Scientist: The target is a Bacteroidota bacterium's fructose-6-phosphate aldolase, possibly just one domain: MYILKTKGTAKIPDYIQIRDDNFVLVNHFKANVSKQTLEKFNYIKNVNEFTEMMNNLEYGVLKKIE

Our starting antibody Fv is: VH: QVQLQESGPGLVKPSETLSLTCTVSGGSISSRYTYWGWIRQPPGKGLEWIGSILSSGSTFYNPSLKSRVTISVDTSKNQFSLKMNSMTAADTAVYYCARQTLQQKTSTTLIMDLAFHYWGQGTLVTVSS VL: QSALTQPPSVSGAPGQRVAISCTGSSANFGDISYIHWYQQLPRTAPKLLIYGNNKRPSGVPDRFSGSQSGTSASLVITGLQPEDEADYFCQSYLLLSDQRVFGTGTKVTVL

The two are predicted to dock like this:
């Protein structure tokens, strides 16, 4: 699976995209998503580590996640 | 070096189905991180993306054309194809096949820029009775 | 509907600088990450000129440069040459909708 951050505008927040190994969009959510919401996703093993990764992502760069 | 060549009929009757094939040489259609696309250009006008396909069979279509377009891949022939139903005079255009490749930045990151790095020469398709 | 707007034409004398704008529509502004540019000489296929906003493929002269700021991008040709007379298209990938969109096209005329 892959993760990608999109750059927002003044009225549109940054978003996180989750894509499968064929780069098909699986999910997207606001980059300021709560840790409680992140805990609902089966592909997230450690919410604190995932949150740190999201904060450090470059915009428009796909990163492989396990 | 990768080369792409369009083939198919240059004349299609109104309401009939266009069928085009793109043959890939100098590289594999199964190349990683690669999308195979169709783009068209009416004479004297701009470029319109029709759709793209991965070697896995995953397809991506222009929403305005999706209802009448099918893109497929044949890995054994190193080819991908376009079918477009219900052709009209407005579909008269030069049809290009093209290759997009994600750029690897690190061992675990890719740049999702999706430029069309390689283009076929194009084939004119005229819709006329 | 086109998502990327370009001026229909620009012109300049040999040796001059010309700039071509590429602007996203309000419907697509927050979706655009990278802008690419293609040169199309008469009766030929488009050729990638600039990718990833500002990168030149091998063989493209350094008088061609690209930039992006917000929802707008620019292609600049310095030292304009007669062979630069062509149509120029911008293109982007819309991340939210998985679409590839081309600009409306700009004809560059060398006077």
């Amino acid at each position: 699976m892959y993760i990608l951050k999109t750059k927002g505008t003044a009225k549109i927040p940054d978003y996180i995209q989750i894509r499968d190994d064929n780069f098909v969009l699986v999910n997207h959510f606001k980059a300021n998503v709560s840790k409680q919401t992140l805990e609902k996703f089966n592909y997230i093993k450690n919410v604190n580590e995932f949150t740190e990764m999201m904060n450090n992502l470059e915009y428009g760069v796909l990163k492989k996640i396990e | 070096q990768v080369q792409l060549q369009e083939s198919g009929p240059g004349l299609v009757k109104p309401s009939e189905t266009l069928s085009l094939t793109c043959t890939v040489s100098g590289g594999s259609i199964s190349s990683r991180y690669t999308y195979w696309g169709w783009i068209r250009q009416p004479p004297g006008k701009g470029l319109e993306w029709i759709g793209s396909i991965l070697s896995s069979g995953s397809t991506f279509y222009n929403p305005s054309l999706k209802s009448r377009v099918t893109i497929s891949v044949d890995t054994s022939k190193n080819q991908f194809s376009l079918k477009m139903n219900s052709m009209t005079a407005a579909d008269t255009a030069v049809y290009y096949c093209a290759r997009q490749t994600l750029q690897q930045k690190t061992s675990t990151t890719l740049i999702m820029d999706l430029a069309f790095h390689y283009w076929g020469q194009g084939t004119l398709v005229t819709v006329s009775s | 509907q086109s998502a990327l707007t370009q001026p229909p034409s620009v012109s300049g004398a040999p040796g001059q600088r010309v700039a071509i704008s590429c602007t996203g529509s309000s419907a697509n502004f927050g979706d655009i990450s990278y802008i690419h540019w293609y040169q199309q000489l008469p009766r030929t296929a488009p050729k990638l000129l600039i990718y990833g906003n500002n990168k030149r493929p091998s063989g493209v002269p350094d008088r061609f440069s690209g930039s992006q700021s917000g929802t707008s991008a620019s292609l600049v040709i310095t030292g304009l040459q007669p062979e630069d007379e062509a149509d120029y298209f911008c293109q982007s990938y819309l991340l939210l909708s998985d679409q590839r969109v081309f600009g409306t096209g700009t004809k560059v005329t060398v006077l």

How does it sit?

Colleague: Its heavy-chain CDR3 pairs backbone to backbone with target Gly60, Leu62 and Lys64. Other heavy-chain loops cover Asn22 to Val24, and the light chain reaches Arg19. H: and L: mark our heavy and light chains, each numbered sequentially; unprefixed residues are the target's. All structures and binding effects here are computed, not measured.

Scientist: With tryptophan in place of H:Thr108 and alanine in place of H:Leu110, is the candidate stronger or weaker?

Colleague: Far weaker, the predictions say. Both positions keep their backbone hydrogen bonds, but alanine loses leucine's contacts with Tyr2, Phe23 and Leu62, and H:Leu102 leaves Phe23. Uncovering that hydrophobic patch probably hurts, though tryptophan may contribute.

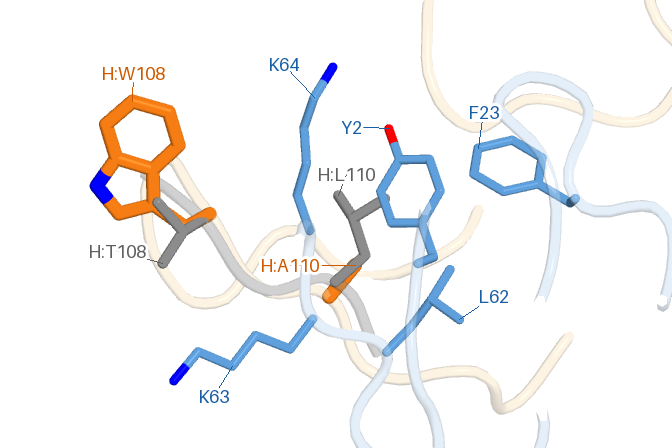
Alanine at H:110 and tryptophan at H:108 near Tyr2, Phe23, Leu62, Lys63 and Lys64, with old side chains gray, new ones orange and target residues blue. Here and below, any dashes link polar atoms that lie close in one sampled model; the discussion ignores those that don't recur across predictions.

Scientist: Do threonine in place of H:Ser58 and glycine in place of H:Leu110 make it stickier?

Colleague: No, less sticky, as modelled. Threonine hydrogen-bonds to Asn22, which serine only brushes. Glycine, however, has no side chain to cover the patch, and H:Met112 loses its backbone bond to Gly60.

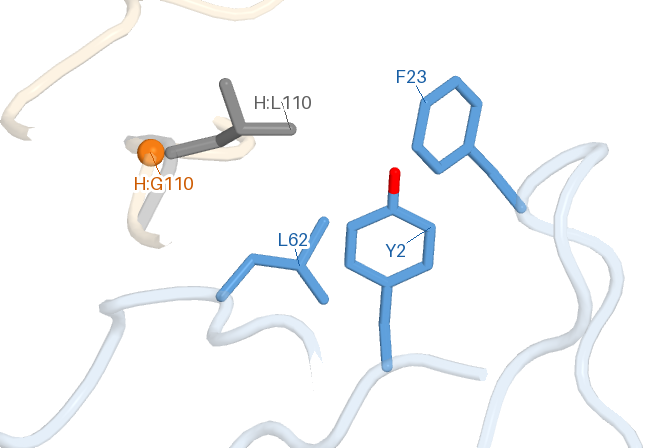
Glycine at H:110, with Tyr2, Phe23 and Leu62.

Scientist: Do lysine in place of H:Leu110 and phenylalanine in place of L:Tyr93 reduce binding?

Colleague: Yes, predicted binding falls. Lysine is long but charged, and reproduces none of leucine's packing. Phenylalanine loses tyrosine's faint touch on Arg19, and the Gly60 backbone bond goes again, although H:Lys105 gains contact with Val61.

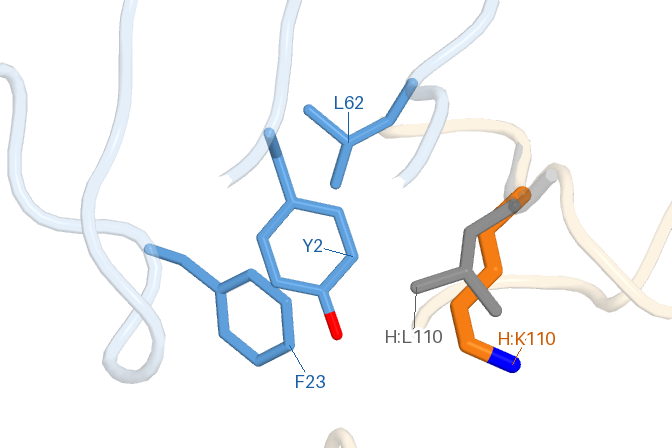
Lysine at H:110, with Tyr2, Phe23 and Leu62.

Scientist: Stronger or weaker with glutamate in place of H:Ser58 and arginine in place of H:Leu102?

Colleague: Far weaker, in the prediction. No reliable bound arrangement emerges, so the new contacts are unknown. H:Leu102 normally rests against Phe23, where a charge may fit poorly, but either substitution could be responsible.

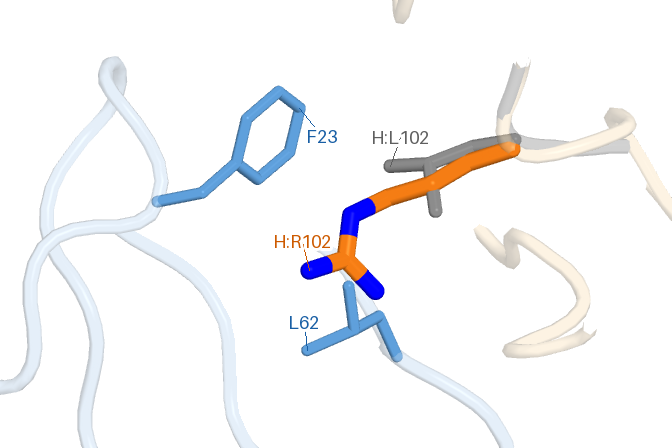
Arginine at H:102, with Phe23 and Leu62.

Scientist: Is it stickier with phenylalanine in place of both H:Leu54 and L:Leu96?

Colleague: No, about equally sticky by computation. The heavy-chain ring adds Phe23 to its Asn22 contact, and the light-chain ring reaches Tyr15 and His28. L:Tyr34 gains a hydrogen bond to Gly60, but H:Met112 loses its own and H:Tyr35 leaves Phe23. These may cancel out, and the starting design remains the running best.

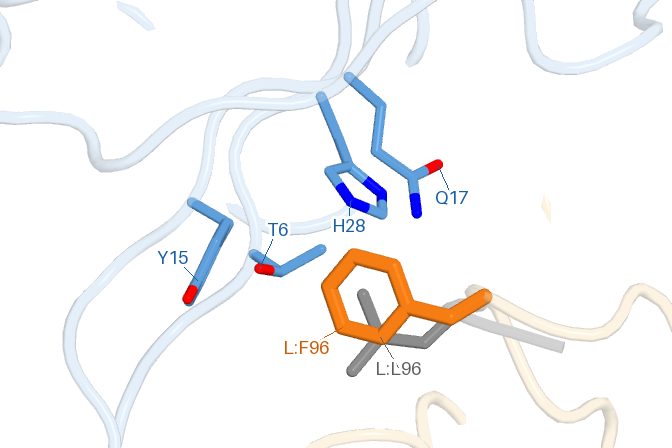
Phenylalanine at L:96, with Thr6, Tyr15, Gln17 and His28.

Scientist: Do aspartate in place of H:Thr108 and glutamate in place of L:Ser33 reduce binding?

Colleague: No, they increase predicted binding. Aspartate keeps the backbone bond to Lys64 and adds a salt bridge with Lys63. Glutamate lies against Tyr59, where serine has no lasting contact. Either could help, and both enter the running best.

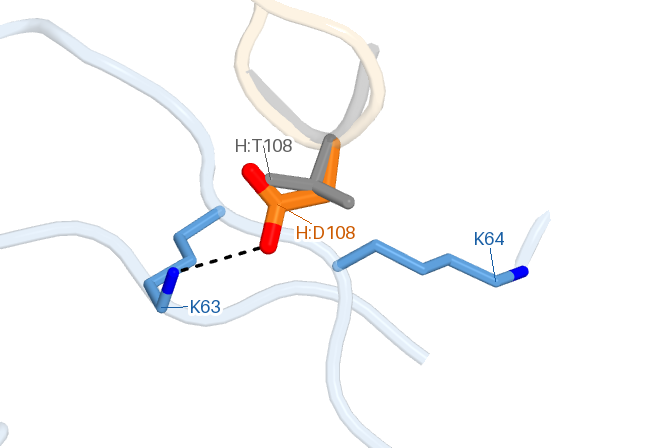
Aspartate at H:108, with Lys63 and Lys64.

Scientist: Would phenylalanine in place of H:Met112 give a stronger or weaker candidate?

Colleague: Stronger, the model suggests. The ring keeps methionine's contacts with Leu4, Arg19 and Leu62 and the backbone bond to Gly60, while L:Tyr93 gains a hydrogen bond to Arg19. A broad, rigid side chain probably fills this site better. It carries forward.

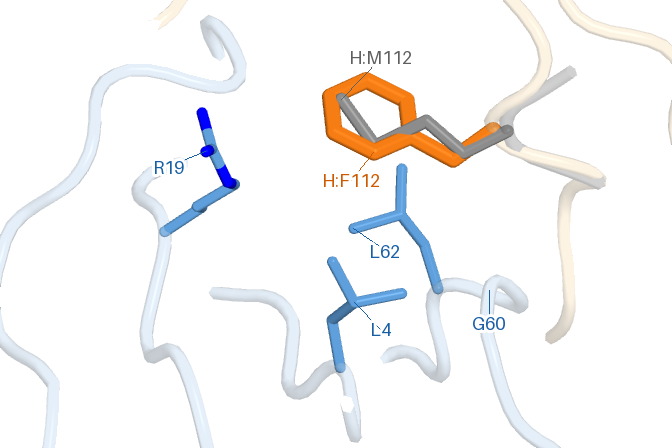
Phenylalanine at H:112, with Leu4, Arg19, Gly60 and Leu62.

Scientist: Does arginine in place of L:Asp98 make it stickier?

Colleague: No, it is predicted to be much less sticky. Aspartate forms a salt bridge with Arg19; with arginine, the complex can't be placed reliably. Swapping attraction for repulsion is the likely cause.

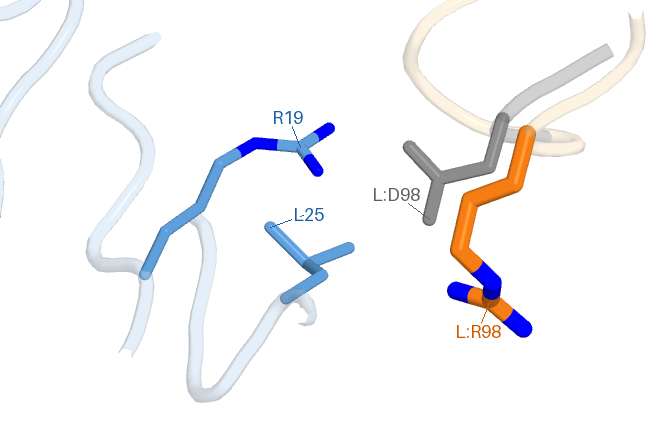
Arginine at L:98, with Arg19 and Leu25.

Scientist: Do glutamine in place of H:Phe112 and tyrosine in place of L:Phe29 reduce binding?

Colleague: Yes, computed binding drops sharply. Polar glutamine keeps Leu62 but loses Leu4, Arg19 and the Gly60 backbone bond, and L:Tyr34 loses its bond to Gly60 too. Tyrosine gives up only a marginal touch on Ile12, so I suspect glutamine more.

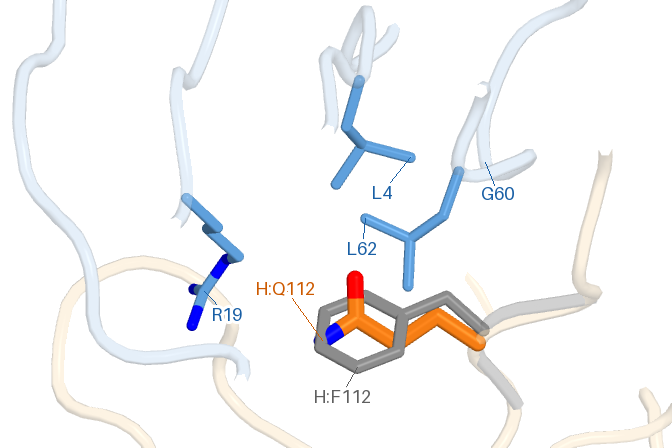
Glutamine at H:112, with Leu4, Arg19, Gly60 and Leu62.

Scientist: Stronger or weaker with aspartate in place of L:Tyr93 and alanine in place of L:Gln99?

Colleague: Stronger, as predicted, and both join the running best. The contacts don't explain it: tyrosine's hydrogen bond to Arg19 disappears, and neither new residue touches the target consistently. Extra negative charge near Arg19 might help, but that is conjecture.

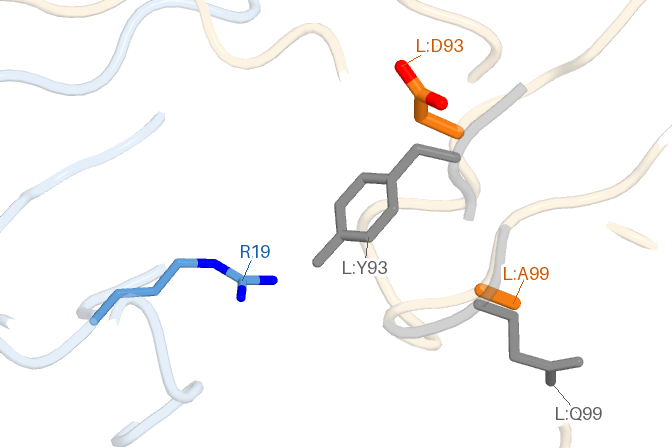
Aspartate at L:93 and alanine at L:99, with Arg19.

Scientist: Does isoleucine in place of H:Phe112 make it stickier?

Colleague: No, less sticky in the model. Isoleucine keeps Leu4, Leu62 and the backbone bond, and leans on Gly60, but misses Arg19. H:Phe60 also leaves Val24. Hydrophobicity alone seems insufficient, since methionine and phenylalanine both reach that arginine. Phenylalanine stays.

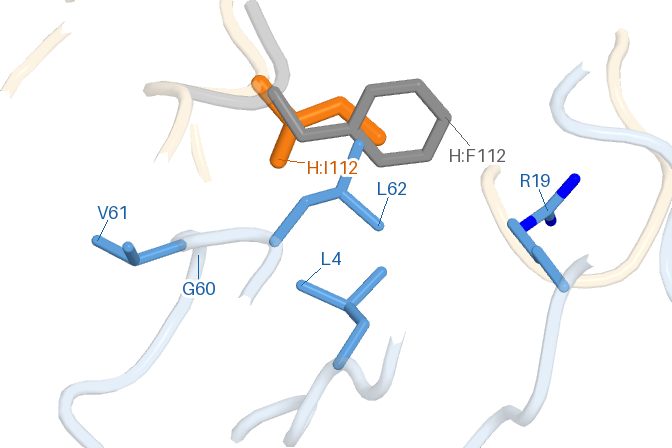
Isoleucine at H:112, with Leu4, Arg19, Gly60, Val61 and Leu62.

Scientist: Do threonine in place of H:Ser58 and isoleucine in place of L:Glu33 reduce binding?

Colleague: No, predicted binding holds. Threonine again hydrogen-bonds to Asn22. In the running best, glutamate now touches Thr6, Lys7 and Gly60 and bonds to the Lys7 backbone; isoleucine keeps only Thr6 and Gly60. Gain and loss may balance, and neither substitution is retained.

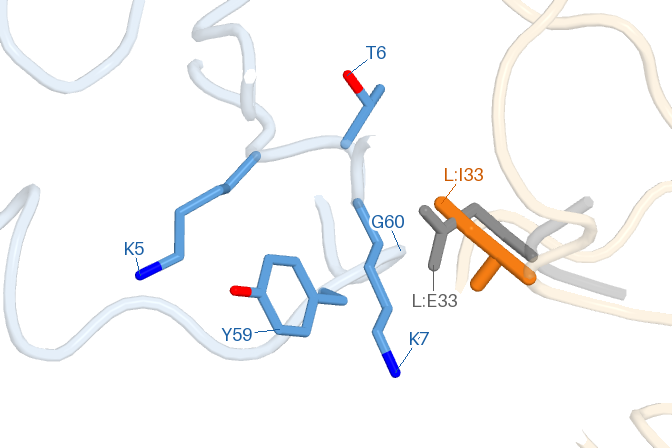
Isoleucine at L:33, with Lys5, Thr6, Lys7, Tyr59 and Gly60.

Scientist: Stronger or weaker with glutamate in place of H:Leu110 and lysine in place of L:Tyr34?

Colleague: Far weaker, by prediction, with no dependable binding geometry. Glutamate would bring charge to leucine's hydrophobic patch, and lysine removes a tyrosine that covers and hydrogen-bonds to Gly60. Their effects can't be separated.

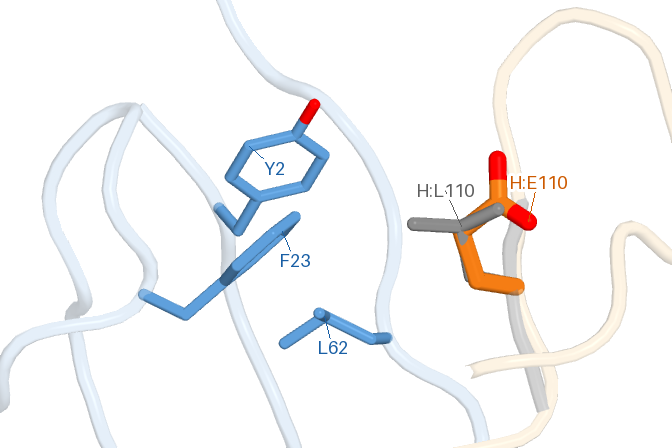
Glutamate at H:110, with Tyr2, Phe23 and Leu62.

Scientist: Do lysine in place of H:Thr109 and isoleucine in place of L:Glu33 make it stickier?

Colleague: No, about equally sticky, as computed. Lysine preserves threonine's contacts with Val61 and Lys63 and adds a salt bridge to Glu58. Isoleucine touches Thr6, Tyr59 and Gly60 but loses Lys7, perhaps offsetting that. The running best stands.

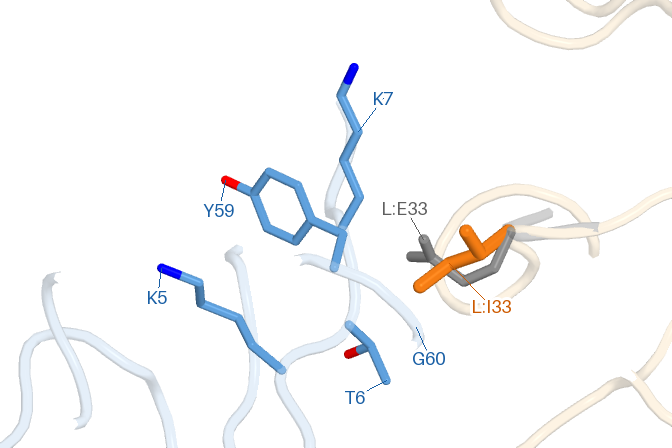
Isoleucine at L:33, with Lys5, Thr6, Lys7, Tyr59 and Gly60.

Scientist: Do threonine in place of H:Leu54 and proline in place of L:Asp98 reduce binding?

Colleague: Yes, predicted binding falls steeply. The shorter threonine only grazes Asn22, where leucine sits snugly, and proline loses the Arg19 salt bridge. That fits the earlier result at L:98, though both substitutions may contribute.

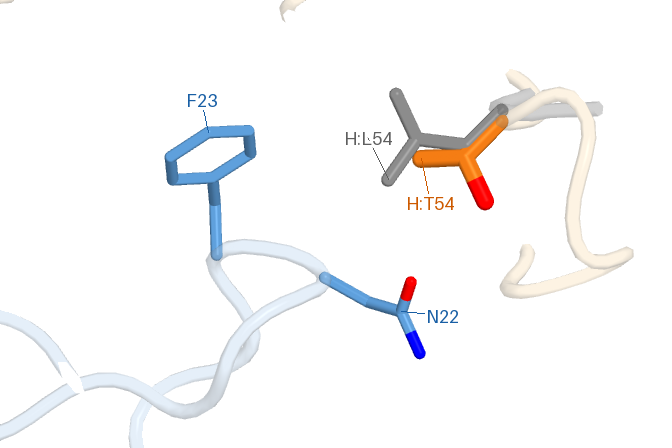
Threonine at H:54, with Asn22 and Phe23.

Scientist: Which design is best overall?

Colleague: The one carrying H:Asp108, H:Phe112, L:Glu33, L:Asp93 and L:Ala99, predicted to bind far better than the start, with a confidently modelled interface: VH: QVQLQESGPGLVKPSETLSLTCTVSGGSISSRYTYWGWIRQPPGKGLEWIGSILSSGSTFYNPSLKSRVTISVDTSKNQFSLKMNSMTAADTAVYYCARQTLQQKTSDTLIFDLAFHYWGQGTLVTVSS VL: QSALTQPPSVSGAPGQRVAISCTGSSANFGDIEYIHWYQQLPRTAPKLLIYGNNKRPSGVPDRFSGSQSGTSASLVITGLQPEDEADYFCQSDLLLSDARVFGTGTKVTVL

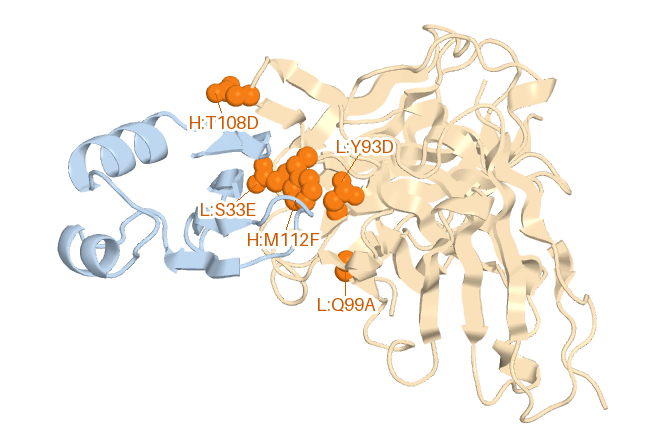
The final complex, with the target pale blue, the binder pale orange and side chains differing from the start as orange spheres.

Scientist: So what does this target want?

Colleague: The predictions favor a heavy-chain CDR3 that pairs with the backbone from Gly60 to Lys64, with leucine at H:110 covering Tyr2, Phe23 and Leu62, and phenylalanine at H:112 spanning Leu4, Arg19 and Leu62. They favor aspartate at L:98 facing Arg19 and, on evidence from paired substitutions only, aspartate at H:108 facing Lys63, leucine at H:102 against Phe23 and tyrosine at L:34 beside Gly60. L:33 seems more tolerant. They argue against tiny or charged residues at H:110, glutamine or isoleucine at H:112, and removing or reversing the charge at L:98.